# Designing a minibinder against a DUF6933 protein

A helical tryptophan, with acidic residues and a partly hydrophobic loop nearby, marks this site on a bacterial DUF6933 domain-containing protein. All structures and outcomes here are computed predictions, untested by experiment.

Target sequence: MIIRLSKKMAVKIKENSLSQMEPASDPILDWHAHLFTHNRVQYVMVSHSTTLFSIFFHGQGVTDFNAFFKRMTSMLSQVCTDLGIGDFYEKAVAPNTGSVQLAKAQDKKIIGSMNDNINQAKWLLEDGDLSPYDLNFKVNKNLLSMLKYDSPEERFLALAGKPVLRLWVNKEKV

Starting binder: QEGEISEERFEKYMRFLSVLQRFIEKGDEEAVEKAKDLLKALLKKGISADALKEELKKRFPEALKILEEVLQ

This is the structural model for those sequences.
Amino acid sequence: MIIRLSKKMAVKIKENSLSQMEPASDPILDWHAHLFTHNRVQYVMVSHSTTLFSIFFHGQGVTDFNAFFKRMTSMLSQVCTDLGIGDFYEKAVAPNTGSVQLAKAQDKKIIGSMNDNINQAKWLLEDGDLSPYDLNFKVNKNLLSMLKYDSPEERFLALAGKPVLRLWVNKEKV
Amino acid sequence: QEGEISEERFEKYMRFLSVLQRFIEKGDEEAVEKAKDLLKALLKKGISADALKEELKKRFPEALKILEEVLQ
Repeated sequence: MIIRLSKKMAVKIKENSLSQMEPASDPILDWHAHLFTHNRVQYVMVSHSTTLFSIFFHGQGVTDFNAFFKRMTSMLSQVCTDLGIGDFYEKAVAPNTGSVQLAKAQDKKIIGSMNDNINQAKWLLEDGDLSPYDLNFKVNKNLLSMLKYDSPEERFLALAGKPVLRLWVNKEKV
Repeated sequence: QEGEISEERFEKYMRFLSVLQRFIEKGDEEAVEKAKDLLKALLKKGISADALKEELKKRFPEALKILEEVLQ
């Protein structure tokens, strides 16, 4: 598994001297991580590199790799379970959590799309009393140009073999 | 000659624009730029400018000015 860190994220977890790495051969094993702050609260966002599917957790106490990875894997497992793809997580992701390489984040298109997701997260946090867990089910519906205006949730579920069945609200308006 | 945008797809754009509307009203520059991107994407998918103007007049009048800028 490759996790590509932004400069801020690398500093946060005290990881130095990171280099570029080639894309992982299995796309599900290539991830990015970034740090942002909203209203003096620090958040970590971990995004799947090809779908931009993202998970969020508080940055407080995330000061080394072990703390970071425990929270990442716990949150990702829980979110996959709640999306009905818990079996996919256990078969495709969990077996690869024993071998992790850290790399430098450098893909400008992916970084730009992550910043778009962060702006979405900040807008949602401004509007309500949302937990980082709540963000996982709202931000992943964002429409991203990198995905030809599909959502990260749609692309990630398709990768897991679970295409999203969309039933639009057909309630009449007066 | 691309096919028409589905109603499901169109409503997805409208739901996201509804989230942006209050931030556009507050003058949030990133929200304005995101709205421009979404409106350009809708026009490229073949919705007519007149149809889109009518929908924005009804649902999100603050985004109508942004659409007029996109169409210039």

The binder has 72 residues, so every residue numbered above 100 belongs to the target, including that tryptophan, W123. Each variant makes one edit to the baseline, the best binder so far, and the edit is carried forward only where stated.

## Around W123 and the charged rim

Problem: Would you expect K34M, in binder helix 2, to help engage the target?

Solution: No, it should greatly hinder engagement. K34 lies against D116 and W123, forms a salt bridge with D116, and hydrogen-bonds to N142 and the L143 backbone. Methionine lacks the charged amine behind those polar contacts, which may explain why no reliable pose emerges.

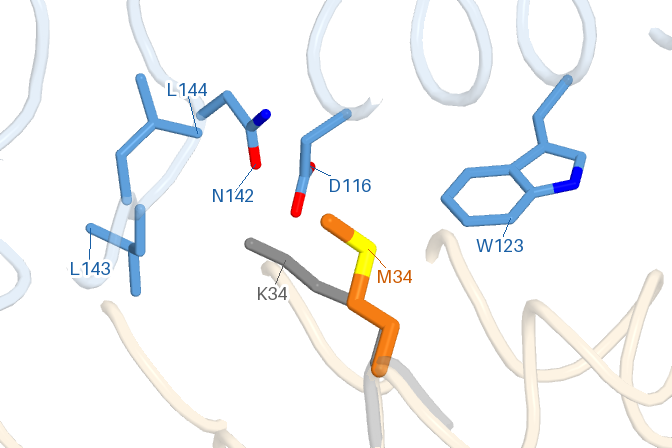
K34M overlaid on the baseline pose, with the old side chain gray, the new one orange, and target D116, W123, N142 and L143 blue. The close-ups each come from a single predicted structure, whose polar contacts are dashed; the text follows the consensus of the predictions, so the two can differ.

Problem: Would one expect weaker binding from E30D, in helix 2?

Solution: No, comparable binding is predicted. E30 rests on N119, while the shorter aspartate keeps the charge and only grazes N119 and W123. Binder F16 gains contact with K141. Close packing on N119 seems dispensable.

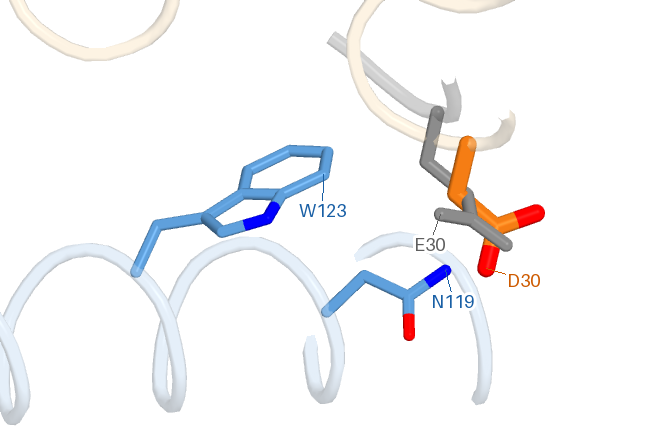
E30D beside target N119 and W123.

Problem: Were the binder to carry E11K, in helix 1, how would it fare?

Solution: Likely far worse than the baseline. E11 has no steady target contact, yet the lysine variant cannot be placed with confidence. The contacts do not explain this.

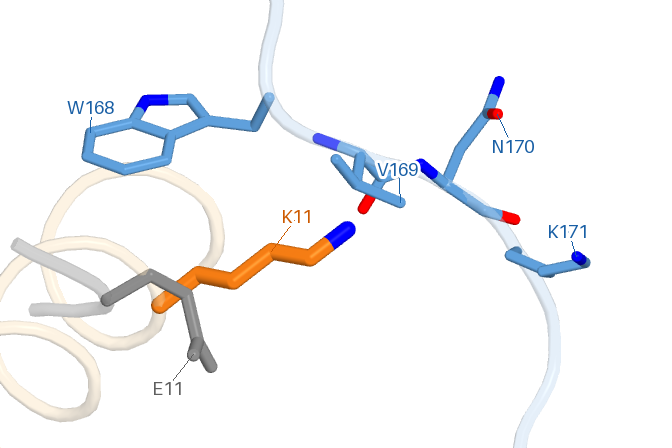
E11K overlaid on the baseline pose, with target W168, V169, N170 and K171.

Problem: Should D28L, in the loop between helices 1 and 2, help engagement?

Solution: No, predicted engagement seems unaffected. Leucine trades a hydrogen bond to W123 for packing against it. The pose shifts, and binder K26 pairs with D127 while F23 leaves E126 and K34 leaves W123. Gains and losses may cancel.

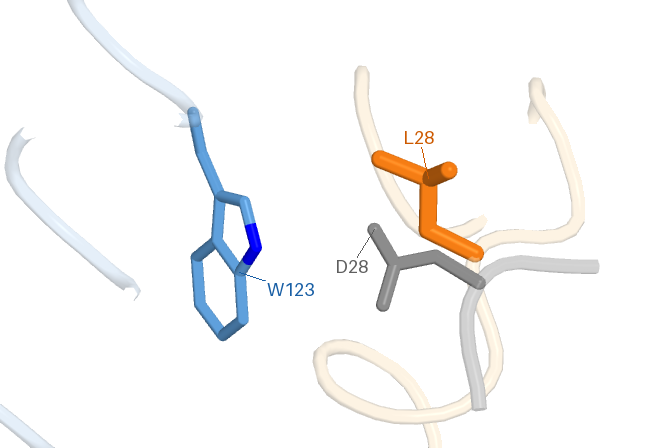
D28L beside target W123.

Problem: Would one expect the helix 1 variant R22D to bind less well than the baseline?

Solution: Yes, much weaker binding is expected. R22 forms a salt bridge with D127, and with aspartate no dependable pose is found. Setting one acid opposite another probably turns attraction into repulsion.

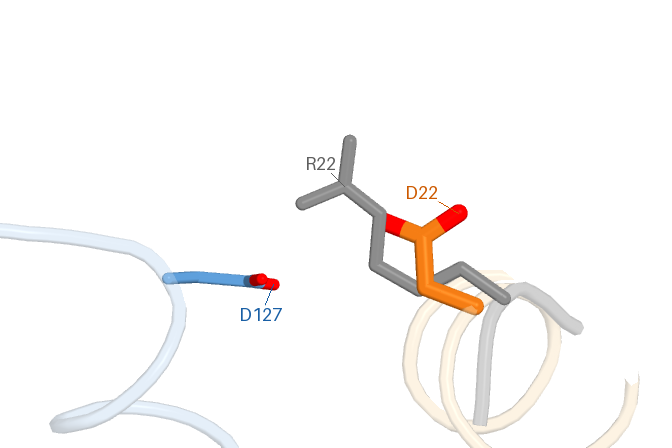
R22D overlaid on the baseline pose, with target D127.

Problem: How would the binder fare with E30K?

Solution: Likely better, and this becomes the baseline. The pose shifts, and packing on N119 gives way to a light brush with N119 and W123. Aspartate makes similarly faint contacts without benefit, so the gain may come from positive charge near an acidic surface.

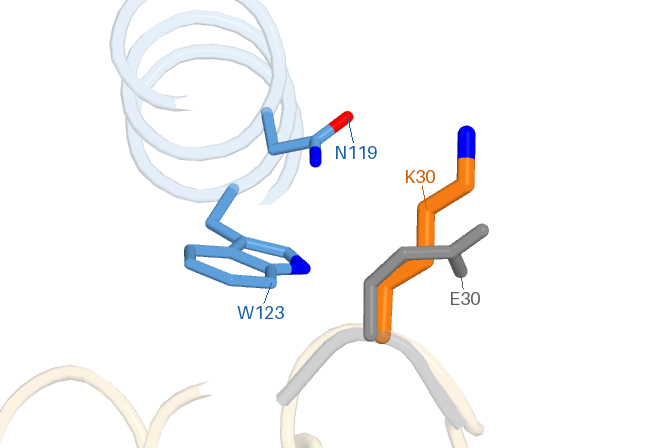
E30K beside target N119 and W123.

Problem: Would you expect E7K, early in helix 1, to help?

Solution: No, engagement should stay about the same. Neither side chain touches the target steadily. The pose shifts and R22 loses its packing against D127, at no evident net cost.

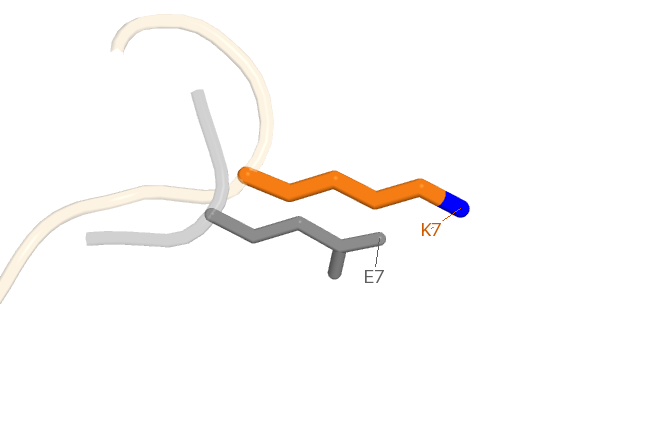
E7K, with no target residue close enough to draw.

## The target loop and its flanks

Problem: Is weaker binding expected from L38F, in helix 2?

Solution: Yes, weaker binding is predicted. Both side chains meet L143 and Y149, but the pose shifts. Although F16 and K45 gain contacts, R9 loses a hydrogen bond to the Y149 backbone, and R22 and K34 lose packing against their acidic partners. The ring may be too bulky here.

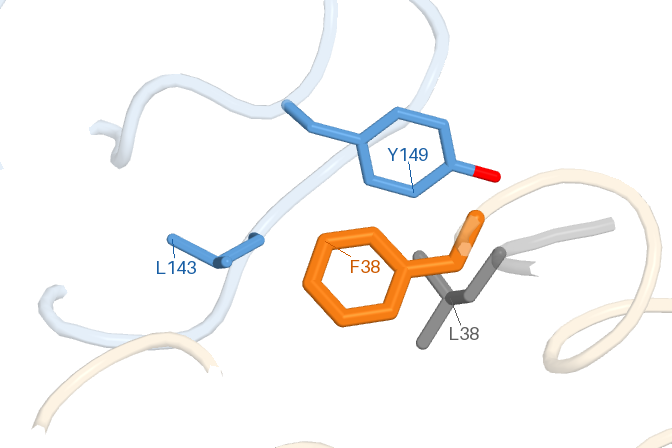
L38F beside target L143 and Y149.

Problem: Were helix 2 to carry D37N, how would the binder fare?

Solution: Likely worse. In this baseline D37 lies against Y149 and hydrogen-bonds to it. Asparagine hardly reaches the tyrosine, and L38 also loses it as the pose shifts. A carboxylate is plausibly the better partner for the tyrosine hydroxyl.

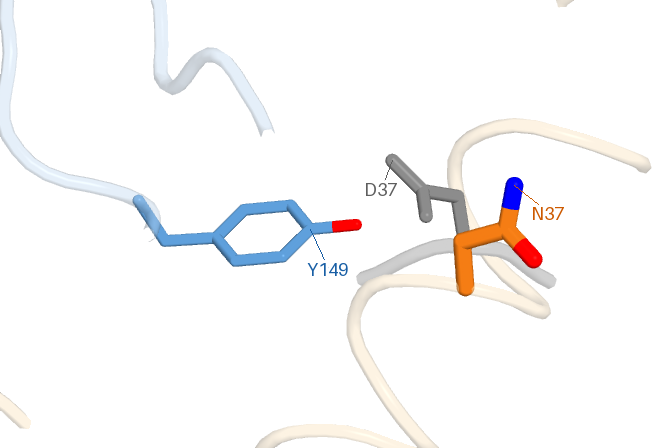
D37N beside target Y149.

Problem: Would you expect K34S to aid engagement?

Solution: No, it should hinder it severely. No convincing pose remains. Serine can hydrogen-bond, but it is uncharged and probably too short to link D116, N142 and L143 as lysine does.

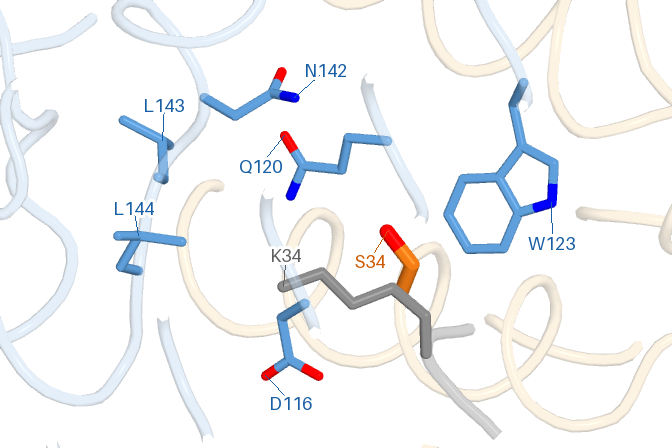
K34S among target D116, W123, N142 and L143.

Problem: Is the helix 1 variant K12L expected to bind less well than the baseline?

Solution: Yes, far weaker binding is predicted. Leucine cannot replace the salt bridge from K12 to E154, and the binder's placement becomes uncertain. That charge pair appears to anchor this end of the helix.

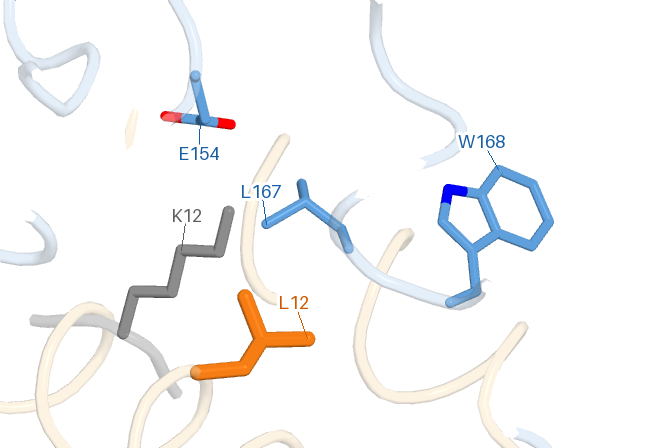
K12L beside target E154, L167 and W168.

Problem: How would a binder carrying K34Y fare?

Solution: Likely far worse. Tyrosine settles against Q120 and W123 in a different pose, without lysine's bonds to D116, N142 and L143. Aromatic packing seems a poor substitute for that polar network.

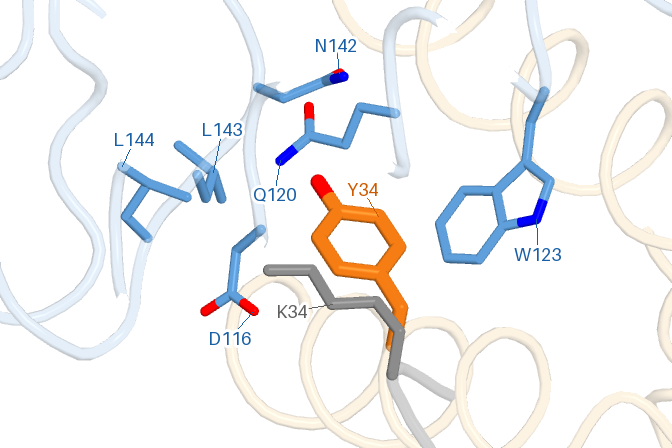
K34Y among target D116, Q120, W123, N142 and L143.

## The W123 face and the periphery

Problem: Would you expect L20F, in helix 1, to help engage the target?

Solution: No, it should hinder engagement. Phenylalanine contacts W123 as leucine does, and F16 gains L143. However, the hydrogen bonds from D28 to W123 and from R9 to the Y149 backbone disappear, as does R22's packing on D127. The larger side chain may crowd its neighbors.

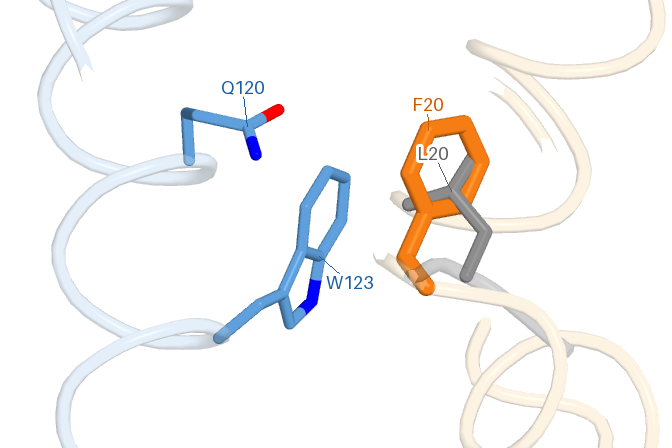
L20F beside target Q120 and W123.

Problem: Would weaker binding be expected from K45M, in helix 2?

Solution: Yes, binding is predicted to weaken. K45 only skims K148, and methionine makes no steady contact. Elsewhere R9 loses its salt bridge with E154 and D37 lets go of Y149, so the cost may be indirect.

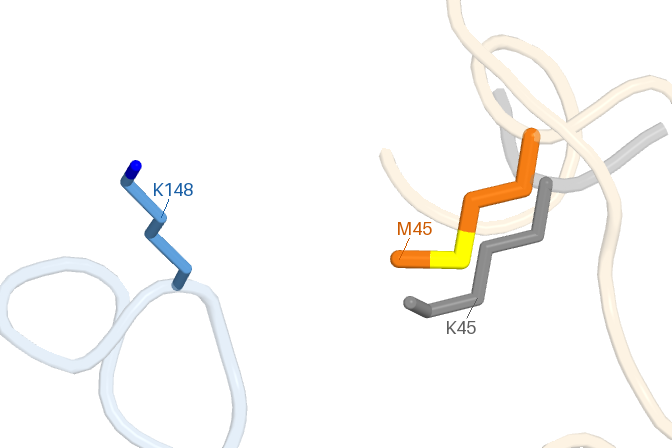
K45M beside target K148.

Problem: Were helix 1 to carry V19F, how would the binder fare?

Solution: Likely better, and V19F joins E30K in the baseline. Valine scarcely reaches L124, whereas phenylalanine lies against both L124 and W123. Covering this hydrophobic patch apparently outweighs losing the contacts of F23 with D127 and of D37 with Y149.

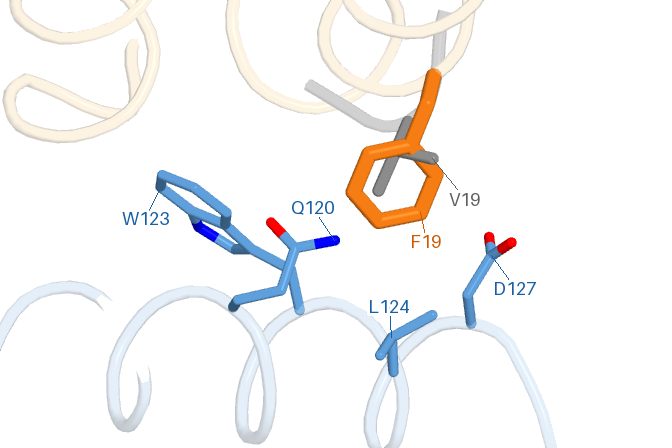
V19F among target Q120, W123, L124 and D127.

Problem: Should K34W help this baseline engage the target?

Solution: No, engagement should suffer greatly. The lysine's links to D116, N142 and L143 give way to a complex with no trustworthy pose. As with methionine, serine and tyrosine, the missing charged amine is the likely cause.

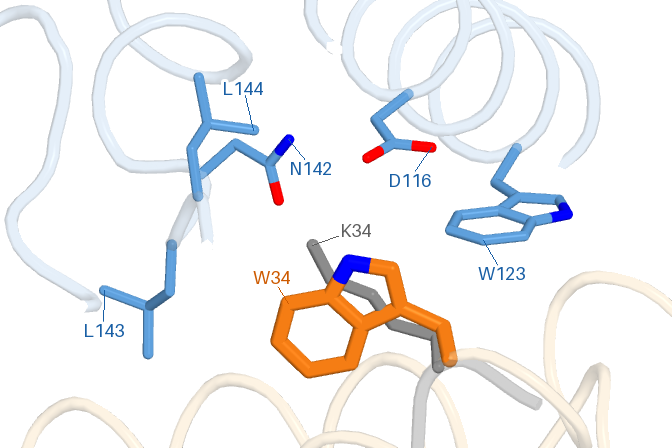
K34W among target D116, W123, N142 and L143.

Problem: With F19 now present, is weaker binding expected from E7K?

Solution: No, better binding is predicted, and E7K enters the baseline. Position 7 still has no steady target contact, but D37 regains its hydrogen bond and packing with Y149, while Y13 loses contact with that tyrosine. Restoring contacts that the earlier baseline already has might explain why the edit helps only now, though how position 7 brings this about is unclear.

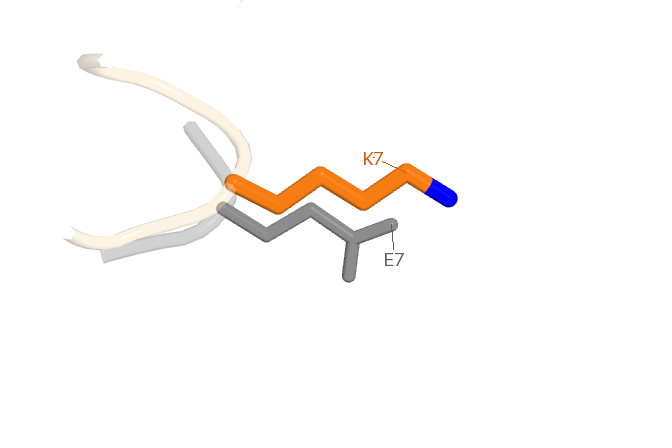
E7K, with no target residue near enough to appear.

Problem: Were the binder to carry D28Y, how would it fare?

Solution: Likely worse. Packing replaces the hydrogen bond to W123, and the pose shifts. K12, Y13 and F16 gain contacts, but F19 leaves W123, F16 leaves Q120 and R9 loses E154. Since leucine is tolerated here on an earlier baseline, tyrosine's bulk is a likelier cause than the lost hydrogen bond alone.

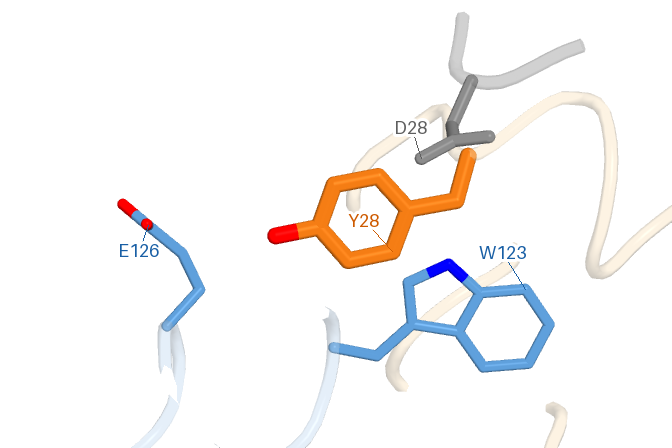
D28Y beside target W123 and E126.

## The whole interface

The best design carries E7K, V19F and E30K. It is predicted to fare far better than the starting binder, with a confidently modelled interface.

Final binder: QEGEISKERFEKYMRFLSFLQRFIEKGDEKAVEKAKDLLKALLKKGISADALKEELKKRFPEALKILEEVLQ

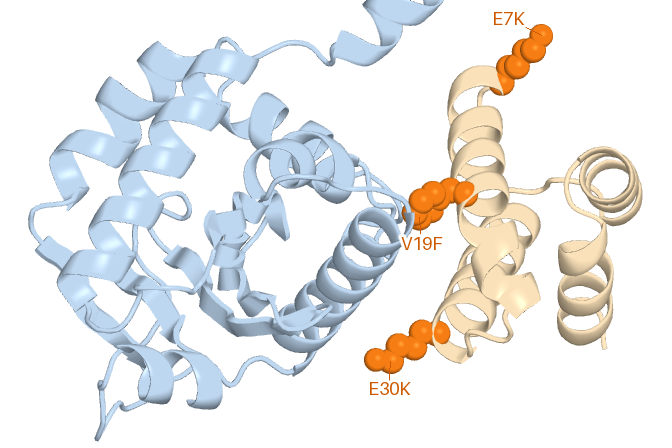
The final complex, with the target pale blue, the binder pale orange and the side chains changed by E7K, V19F and E30K as orange spheres.

The predictions favor positive side chains facing the target's acids: R9 at D150 and E154, K12 at E154, R22 at D127, and K34 at D116, where it also bonds to N142 and the L143 backbone. Lysine is favored at position 30, and at 7 once F19 is present, despite little or no direct contact.

They also favor fitted hydrophobic packing. Binder F19, L20, F23 and A31 surround W123, with D28 supplying a hydrogen bond, and F16 meets Q120 and N142. Y13, L38 and A41 cover the loop's L143 and Y149, where D37 is preferred to asparagine.

The predictions argue against replacing K12, R22 or K34, and against aromatic bulk at positions 20, 28 or 38. They also favor keeping E11 and K45: a residue with little target contact is not necessarily free to change, and added positive charge does not help everywhere.